The target is a DUF5678 domain-containing protein, possibly just one domain of it: MDAVPAVNKERLVAQGEALYQQRLKSQLDPTYHGQIVAIEVESGDYFIGKSVTEAARKAREKYPEKVFYFVKIGFPAVHVRR

The starting antibody Fv, numbered sequentially along each chain, is: VH: QVQLQQSRAELARPGASVKMSCKASGYASDILIIQWVKQRPGQALEWIGYIAVTNGNTKNNQKFKDKATLTADKSSSTAYMQLSSLTSDDSAVYYCARSGAGLNYWGQGTTLTVSS VL: DIVLTQSPAILSVTPGDSVSLSCRASQSVDISLHWYQQRSHESPRLLITYASTLRSGIPSRFSGNGSGTDFTLNINSVETEDFGMYFCQQEYNNRYTFGGGTKLEIK

The two are predicted to dock like this:
């Protein structure tokens, strides 16, 4: 699995965090507190799973070529991965 | 591809109410969020509010809290906006737009004309 | 409430000119500012997200910069299809505010 070579990781993190804090948190917390959301930052589409693996699987089915920003709902960011 | 189809133009009398719709298709997110925006002729865009269609959560611009009521039908992926106590200031084009990274998909607009 | 002030209100140019449109927020919106184009009788079209990210499918002559309170949309070498209205929009603190717009018109 390739690293994130063509993506500015700092910009992806900033955009993902802004999208989560300013739009998604109010819709997802507390209902999904402790669950994982995978955010595709270019579209703003997101996918919820009980684990990073589950959220990533859902996200890759729709966006197999994209990189995602992951948040544990109600907690600081988890990480960026494909 | 995400598409938003809005209901047809409306003609109404002062004091009446109208209800317009925005049907979404082709989206991938677990929650669909629809924004409503007003634009009077030759004027700026004005945020009315949003509704999360899948769970019913809403937020309104305080300016519109007594003017606009946002509802949704989850099973048809349709958002609704009801405008009440109409005046000539309510004559405008009303857009729905899908929340993503910005308002990335827009409906075609519904024109409301309020005349005596 | 966060007020967005766009300037100039009207910008008259000839195709081929390069222009900059300003959007100033009354308080910081960090990077949560987006730019839209609206041609006559059309729905708005998203150009730039999060101050500087060009949306896929938008011509590279468009660019954006800024953070906090001062933001700029740049159009390098204006084409005839670029005439119309341009709006900035913030989504800070789960609210959405539009600027008053800049009309880009042919000289």

All structures and outcomes here are computed: a model's score for the predicted interface, not an experiment, settles each comparison.

## Design 1: heavy 53

Heavy Val53, in CDR-H2, has no steady target contact. What does changing valine 53 to isoleucine do?

It scores about level with the starting design, which remains the incumbent, the best so far. Isoleucine makes no steady contact either, so its extra carbon probably goes unused.

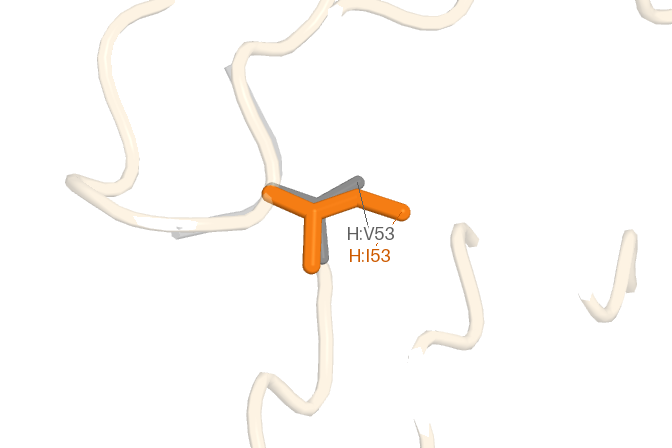
Heavy valine 53 to isoleucine, with the old side chain gray and the new orange; target residues, blue in these close-ups, are too distant to appear. Each close-up shows one of several predicted models, with close polar atoms joined by dashes; only those that persist from model to model count as bonds in the text.

## Design 2: heavy 30 and 102, light 92

Heavy Asp30 grazes target Tyr46, Phe47 and Ile48, heavy Gly102 has no steady contact, and light Tyr92 packs against target Gln22. What follows from heavy aspartate 30 to arginine, heavy glycine 102 to leucine and light tyrosine 92 to aspartate?

The design is far inferior by the score, and the model cannot place it confidently. Charge reversal, added bulk or the lost ring could each be responsible.

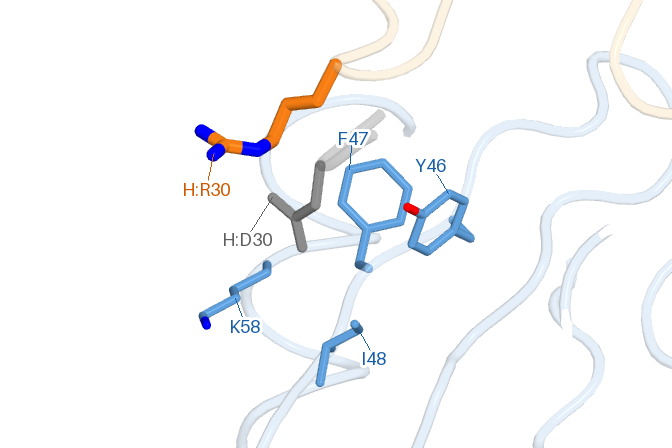
Heavy aspartate 30 to arginine, with target Tyr46, Phe47, Ile48 and Lys58.

## Design 3: heavy 52 and 100, light 31

Heavy Ala52 brushes target Gln27, the heavy Gly100 backbone hydrogen-bonds to target Arg23, and light Ile31 rests on target Ala14 and Gln15. How do heavy alanine 52 to asparagine, heavy glycine 100 to tryptophan and light isoleucine 31 to lysine fare?

Predicted binding is much weaker, with no reliable pose. Tryptophan may crowd CDR-H3, and lysine may suit a nonpolar contact poorly, but neither is tested alone.

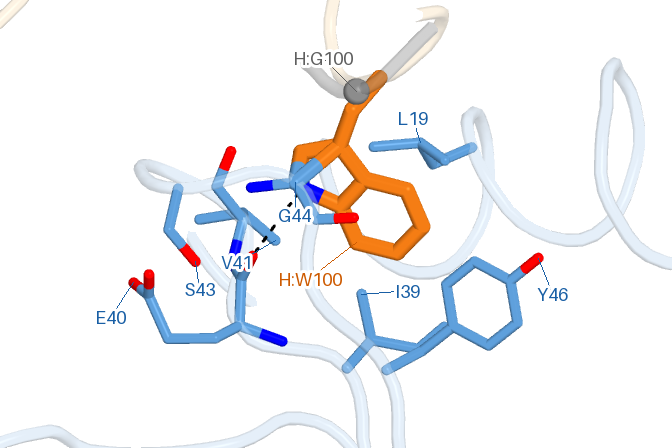
Heavy glycine 100 to tryptophan, with target Leu19, Val41, Ser43 and Tyr46 among those drawn.

## Design 4: light 50

Light Tyr50, in CDR-L2, lies against Gln15, Ala18 and Leu19 of a target helix. What happens on changing tyrosine 50 to leucine?

The score hardly moves, and the incumbent stays. Leucine keeps Gln15 and Leu19, while light Ile31 picks up Ala18. Heavy Asp30 gains a salt bridge to target Lys58, and heavy Asn57 loses its hydrogen bond to target Gln27. Hydrophobic bulk seems sufficient here, even without a ring.

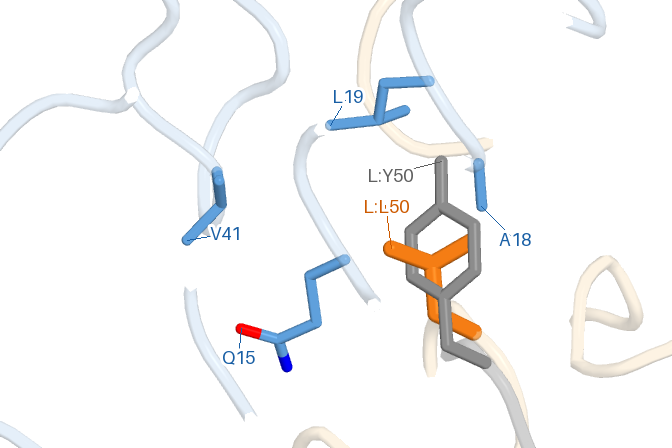
Light tyrosine 50 to leucine, with target Gln15, Ala18, Leu19 and Val41.

## Design 5: light 32, 49 and 53

Light Ser32 skims target Ala18 and Gln22, light framework Thr49 skims target Gln15, and light Thr53 hydrogen-bonds to target Arg11 and Gln15. What comes of serine 32 to arginine, threonine 49 to alanine and threonine 53 to leucine?

The combination is greatly inferior by the score, and its pose is uncertain. Leucine cannot make threonine's side-chain hydrogen bonds, though the other substitutions may also contribute.

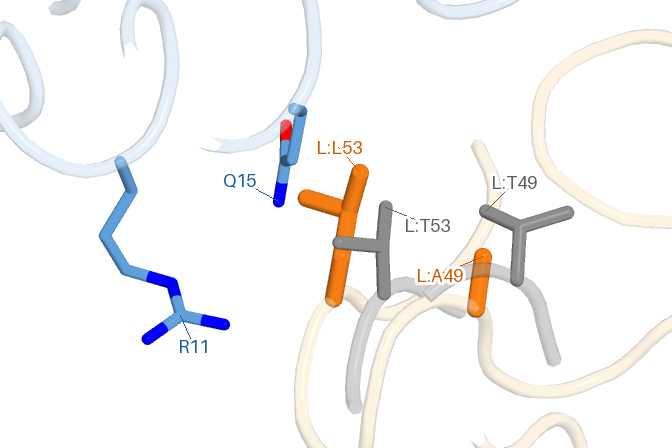
Light threonine 53 to leucine and threonine 49 to alanine, with target Arg11 and Gln15.

## Design 6: heavy 52, 57 and 102

Heavy Ala52 lightly touches target Gln27, heavy Asn57 hydrogen-bonds to it, and heavy Gly102 lacks steady contact. What about alanine 52 to lysine, asparagine 57 to serine and glycine 102 to glutamine?

This design is predicted to bind far more weakly. With no trustworthy pose, contacts cannot show which substitution matters.

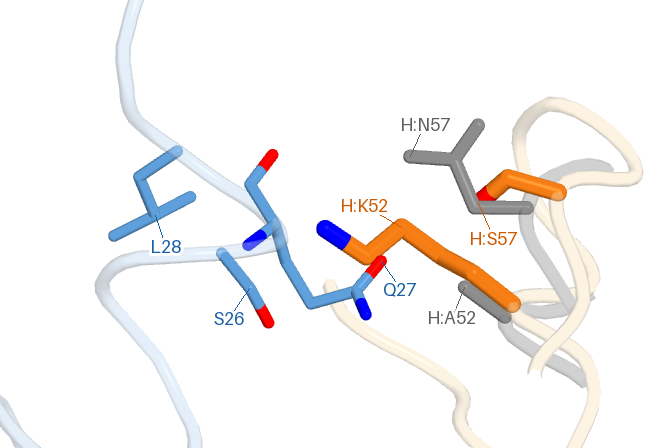
Heavy alanine 52 to lysine and asparagine 57 to serine, overlaid on the earlier pose, with target Ser26, Gln27 and Leu28.

## Design 7: heavy 102

Heavy Gly102 makes no steady contact, although neighboring heavy Ala101 pairs its backbone with target Ser43. What does glycine 102 to arginine do alone?

It is far inferior by the score and has no dependable pose. CDR-H3 may lack room for a side chain here, or need a backbone shape that glycine permits.

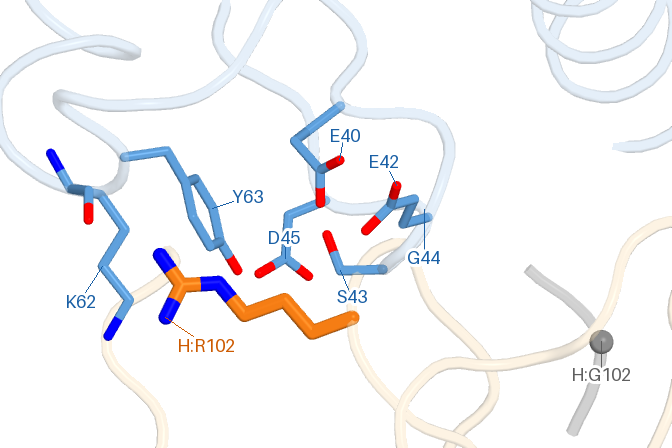
Heavy glycine 102 to arginine, overlaid on the earlier pose, with target residues including Glu42, Ser43 and Asp45.

## Design 8: heavy 102

At the same noncontacting heavy position, how does glycine 102 to glutamine, an uncharged residue, compare?

Predicted binding again weakens sharply, without a confident placement. Charge alone therefore seems not to be the problem, and this substitution could by itself account for design 6.

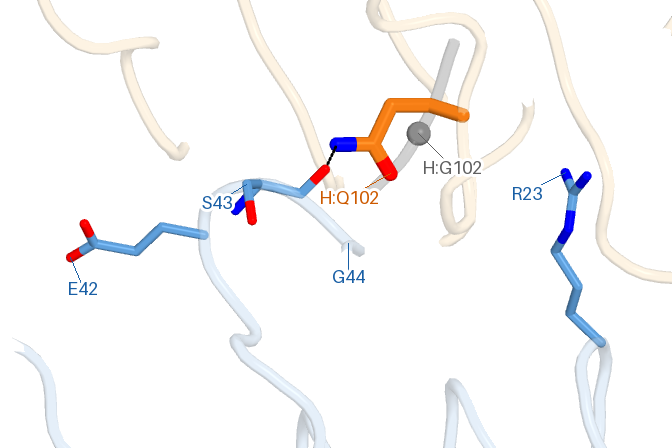
Heavy glycine 102 to glutamine, with target Arg23, Glu42, Ser43 and Gly44.

## Design 9: heavy 100 and 102, light 32

Heavy Gly100 bonds to target Arg23 through its backbone, heavy Gly102 has no steady partner, and light Ser32 grazes target Ala18 and Gln22. What results from heavy glycine 100 to threonine, heavy glycine 102 to alanine and light serine 32 to threonine?

The design is far inferior by the score, its pose unresolved. Even small side chains may disturb CDR-H3, but these effects cannot be separated.

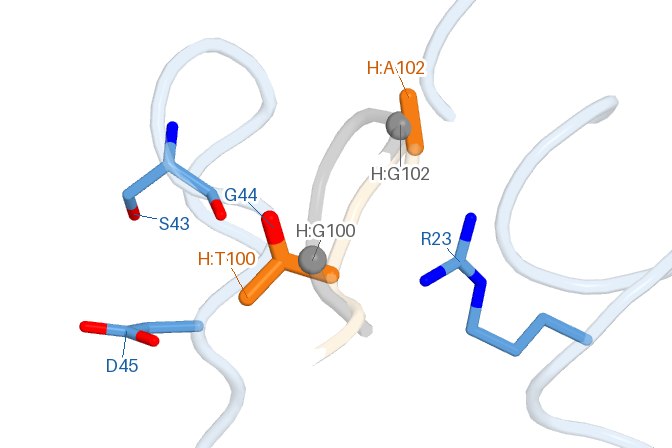
Heavy glycine 100 to threonine and glycine 102 to alanine, overlaid on the earlier pose, with target Arg23, Ser43, Gly44 and Asp45.

## Design 10: light 96

Light Tyr96, in CDR-L3, only brushes target Arg23. What is the effect of tyrosine 96 to phenylalanine?

The result is essentially a tie, so the incumbent stands. Phenylalanine brushes Arg23 too, suggesting that the hydroxyl adds little.

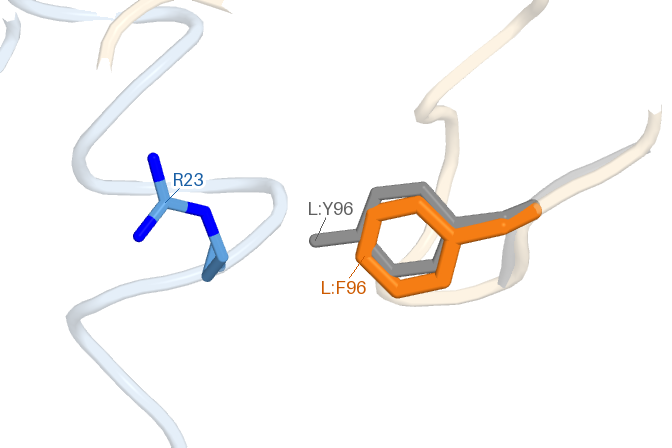
Light tyrosine 96 to phenylalanine, with target Arg23.

## Design 11: heavy 102

Heavy Gly102 still has no steady target partner. How does glycine 102 to tryptophan fare?

It is predicted to bind much more weakly, and no convincing pose emerges. An aromatic ring apparently fits this loop no better than the polar side chains.

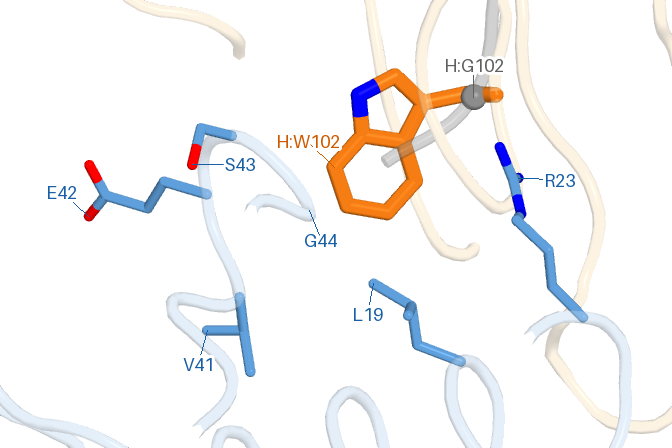
Heavy glycine 102 to tryptophan, overlaid on the earlier pose, with target residues including Leu19, Arg23 and Ser43.

## Design 12: heavy 102

Proline restricts the backbone. What does glycine 102 to proline do at this noncontacting heavy position?

It is greatly inferior by the score, with an uncertain pose. Such different replacements all faring poorly suggests a need for glycine's small size or backbone freedom.

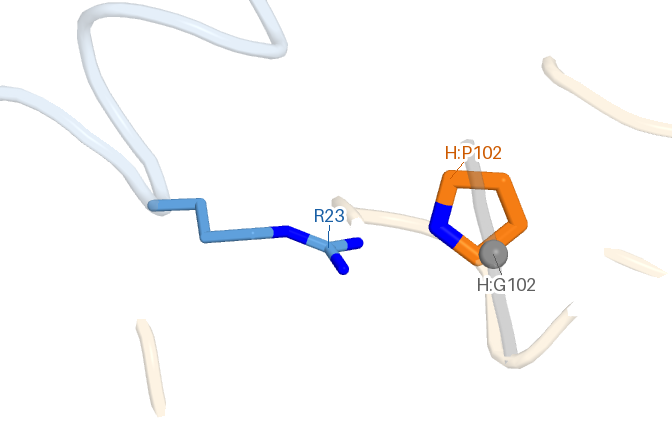
Heavy glycine 102 to proline, overlaid on the earlier pose, with target Arg23.

## Design 13: light 31

Light Ile31, in CDR-L1, packs against target Ala14 and Gln15. What happens with isoleucine 31 to leucine, its isomer?

The design is predicted to bind more weakly. Leucine merely grazes Ala14, and heavy Asn57 loses its bond to target Gln27. Isoleucine's branch near the backbone probably fits this helix face better.

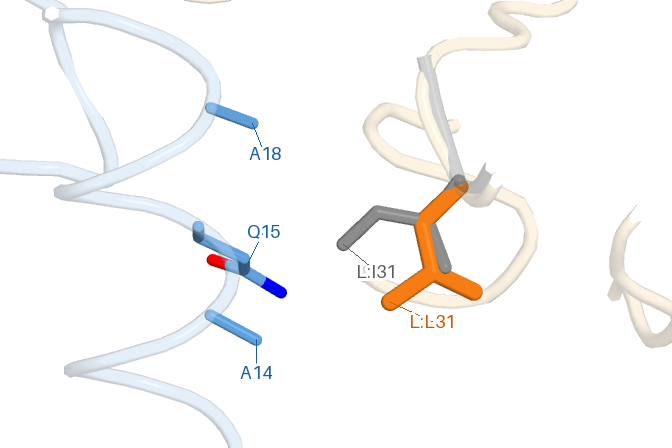
Light isoleucine 31 to leucine, with target Ala14, Gln15 and Ala18.

## Design 14: heavy 33

Heavy Ile33, in CDR-H1, packs against target Arg23. What follows from isoleucine 33 to valine?

This design is superior by the score and becomes the incumbent. Valine only skims target Gln27 and Tyr46, but heavy Ala28 now packs on target Tyr63, while heavy Asp30 packs on target Phe47 and forms a salt bridge with target Lys58. Hydrogen bonds from the heavy Ile31 backbone to target Tyr46 and from heavy Asn57 to target Gln27 disappear. The smaller side chain may let CDR-H1 settle differently along the target's strand.

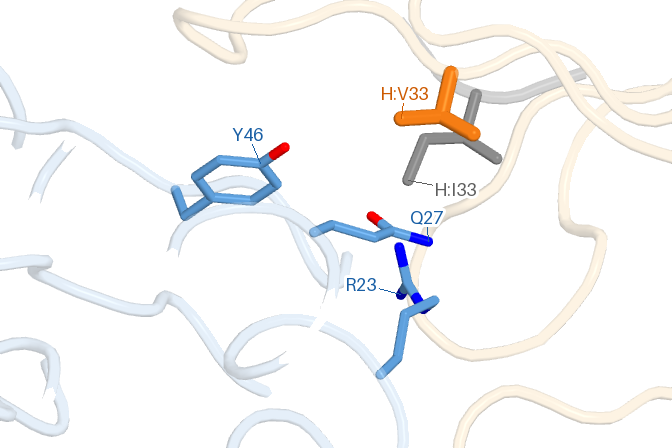
Heavy isoleucine 33 to valine, with target Arg23, Gln27 and Tyr46.

## Design 15: heavy 29

Heavy Ser29 packs against target Asp45 and hydrogen-bonds to it and to the target Tyr46 backbone. What does serine 29 to threonine do?

It is predicted to bind more tightly and takes over as incumbent, keeping heavy Val33. Threonine retains the packing and the Tyr46 bond but drops the Asp45 bond. The contacts do not explain the gain; branching may steady the loop.

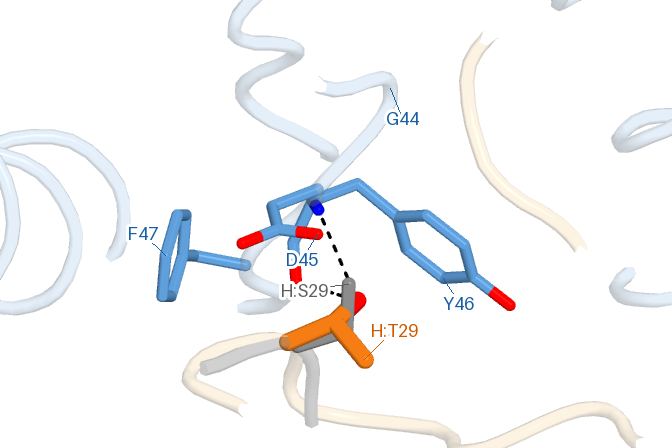
Heavy serine 29 to threonine, with target Gly44, Asp45, Tyr46 and Phe47.

## Design 16: heavy 55, light 32 and 94

Heavy Asn55 grazes target Tyr32, and light Ser32 grazes target Ala18 and Gln22. Light Asn94 pairs backbones with target Gln22, hydrogen-bonds to target Ser26 and Gln27, and packs on Ser26. How do heavy asparagine 55 to aspartate, light serine 32 to phenylalanine and light asparagine 94 to glycine fare?

The design is far inferior by the score and is set aside. The aspartate only brushes target Gln27 and Tyr32, and the glycine loses asparagine's bonds. Phenylalanine packs on Ala18 and Gln22, but light Ile31 loses target Ala14 and Ala18, and light Tyr50 loses target Gln15. Heavy Ile31 regains its backbone bond to target Tyr46. Lost polar anchoring and displaced packing are both plausible causes.

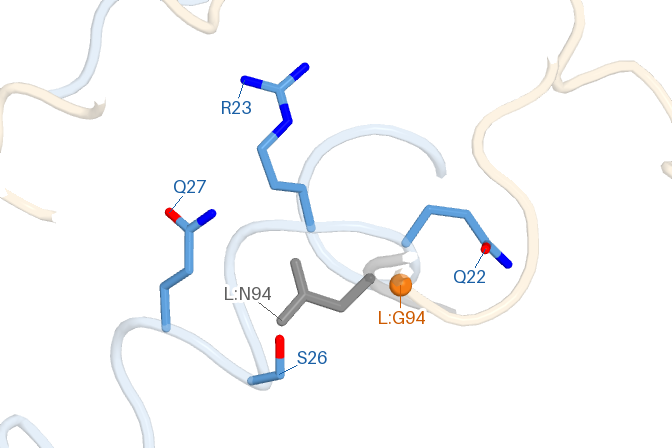
Light asparagine 94 to glycine, with target Gln22, Arg23, Ser26 and Gln27.

## Design 17: heavy 98, light 53 and 94

Heavy Arg98 forms a salt bridge with target Asp45. Light Thr53 hydrogen-bonds to target Arg11 and Gln15, and light Asn94 to target Gln22, Ser26 and Gln27. What comes of heavy arginine 98 to asparagine, light threonine 53 to serine and light asparagine 94 to aspartate?

The design is superior by the score and replaces the incumbent. Heavy Asn98 has no steady contact, light Ser53 keeps only the Gln15 bond, and light Asp94 preserves the hydrogen bonds without packing on Ser26. Heavy Ser99 gains backbone and side-chain bonds to target Arg23. A more negative binder might suit that arginine, but no single substitution can be credited.

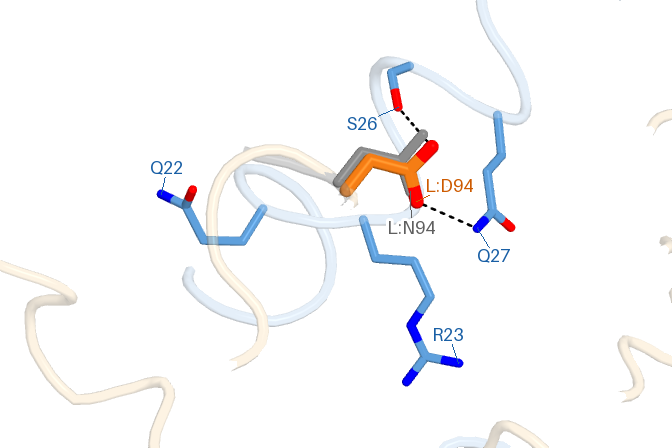
Light asparagine 94 to aspartate, with target Gln22, Arg23, Ser26 and Gln27.

## What the predictions favor

Design 17 is the overall best, far superior to the start by the score, with a confidently predicted interface. It carries heavy Thr29, Val33 and Asn98, and light Ser53 and Asp94: VH: QVQLQQSRAELARPGASVKMSCKASGYATDILVIQWVKQRPGQALEWIGYIAVTNGNTKNNQKFKDKATLTADKSSSTAYMQLSSLTSDDSAVYYCANSGAGLNYWGQGTTLTVSS VL: DIVLTQSPAILSVTPGDSVSLSCRASQSVDISLHWYQQRSHESPRLLITYASSLRSGIPSRFSGNGSGTDFTLNINSVETEDFGMYFCQQEYNDRYTFGGGTKLEIK

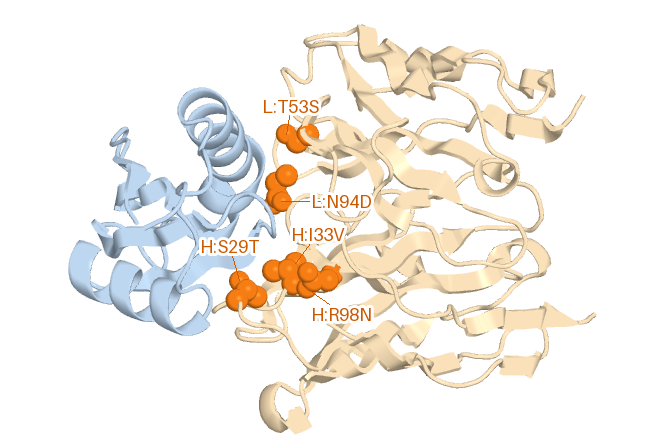
The final complex, target pale blue and binder pale orange, with side chains that differ from the start as orange spheres.

Along the target's Asp45 to Ile48 strand, the predictions favor heavy Thr29, Asp30 and Ile31, with the aspartate reaching target Lys58, and valine over isoleucine at heavy 33. Target Arg23 is met by acidic light Glu91 and small heavy Ser99 and Gly100, while heavy Ala101 and Asn104 bond to the target Ser43 backbone.

The helix face from target Ala14 to Leu19 suits hydrophobic packing: isoleucine at light 31, and tyrosine or leucine at light 50. The best design keeps a hydroxyl at light 53 for target Gln15, tyrosines at light 92 and heavy 50 against target Gln22 and Gln27, and a short hydrogen-bonding side chain at light 94 for target Ser26 and Gln27.

Above all, the predictions argue against replacing heavy Gly102, despite its lack of steady contact, and also against leucine at light 31. Larger residues at heavy 52, heavy 100 and light 32 are suspect, though they appear only in combinations.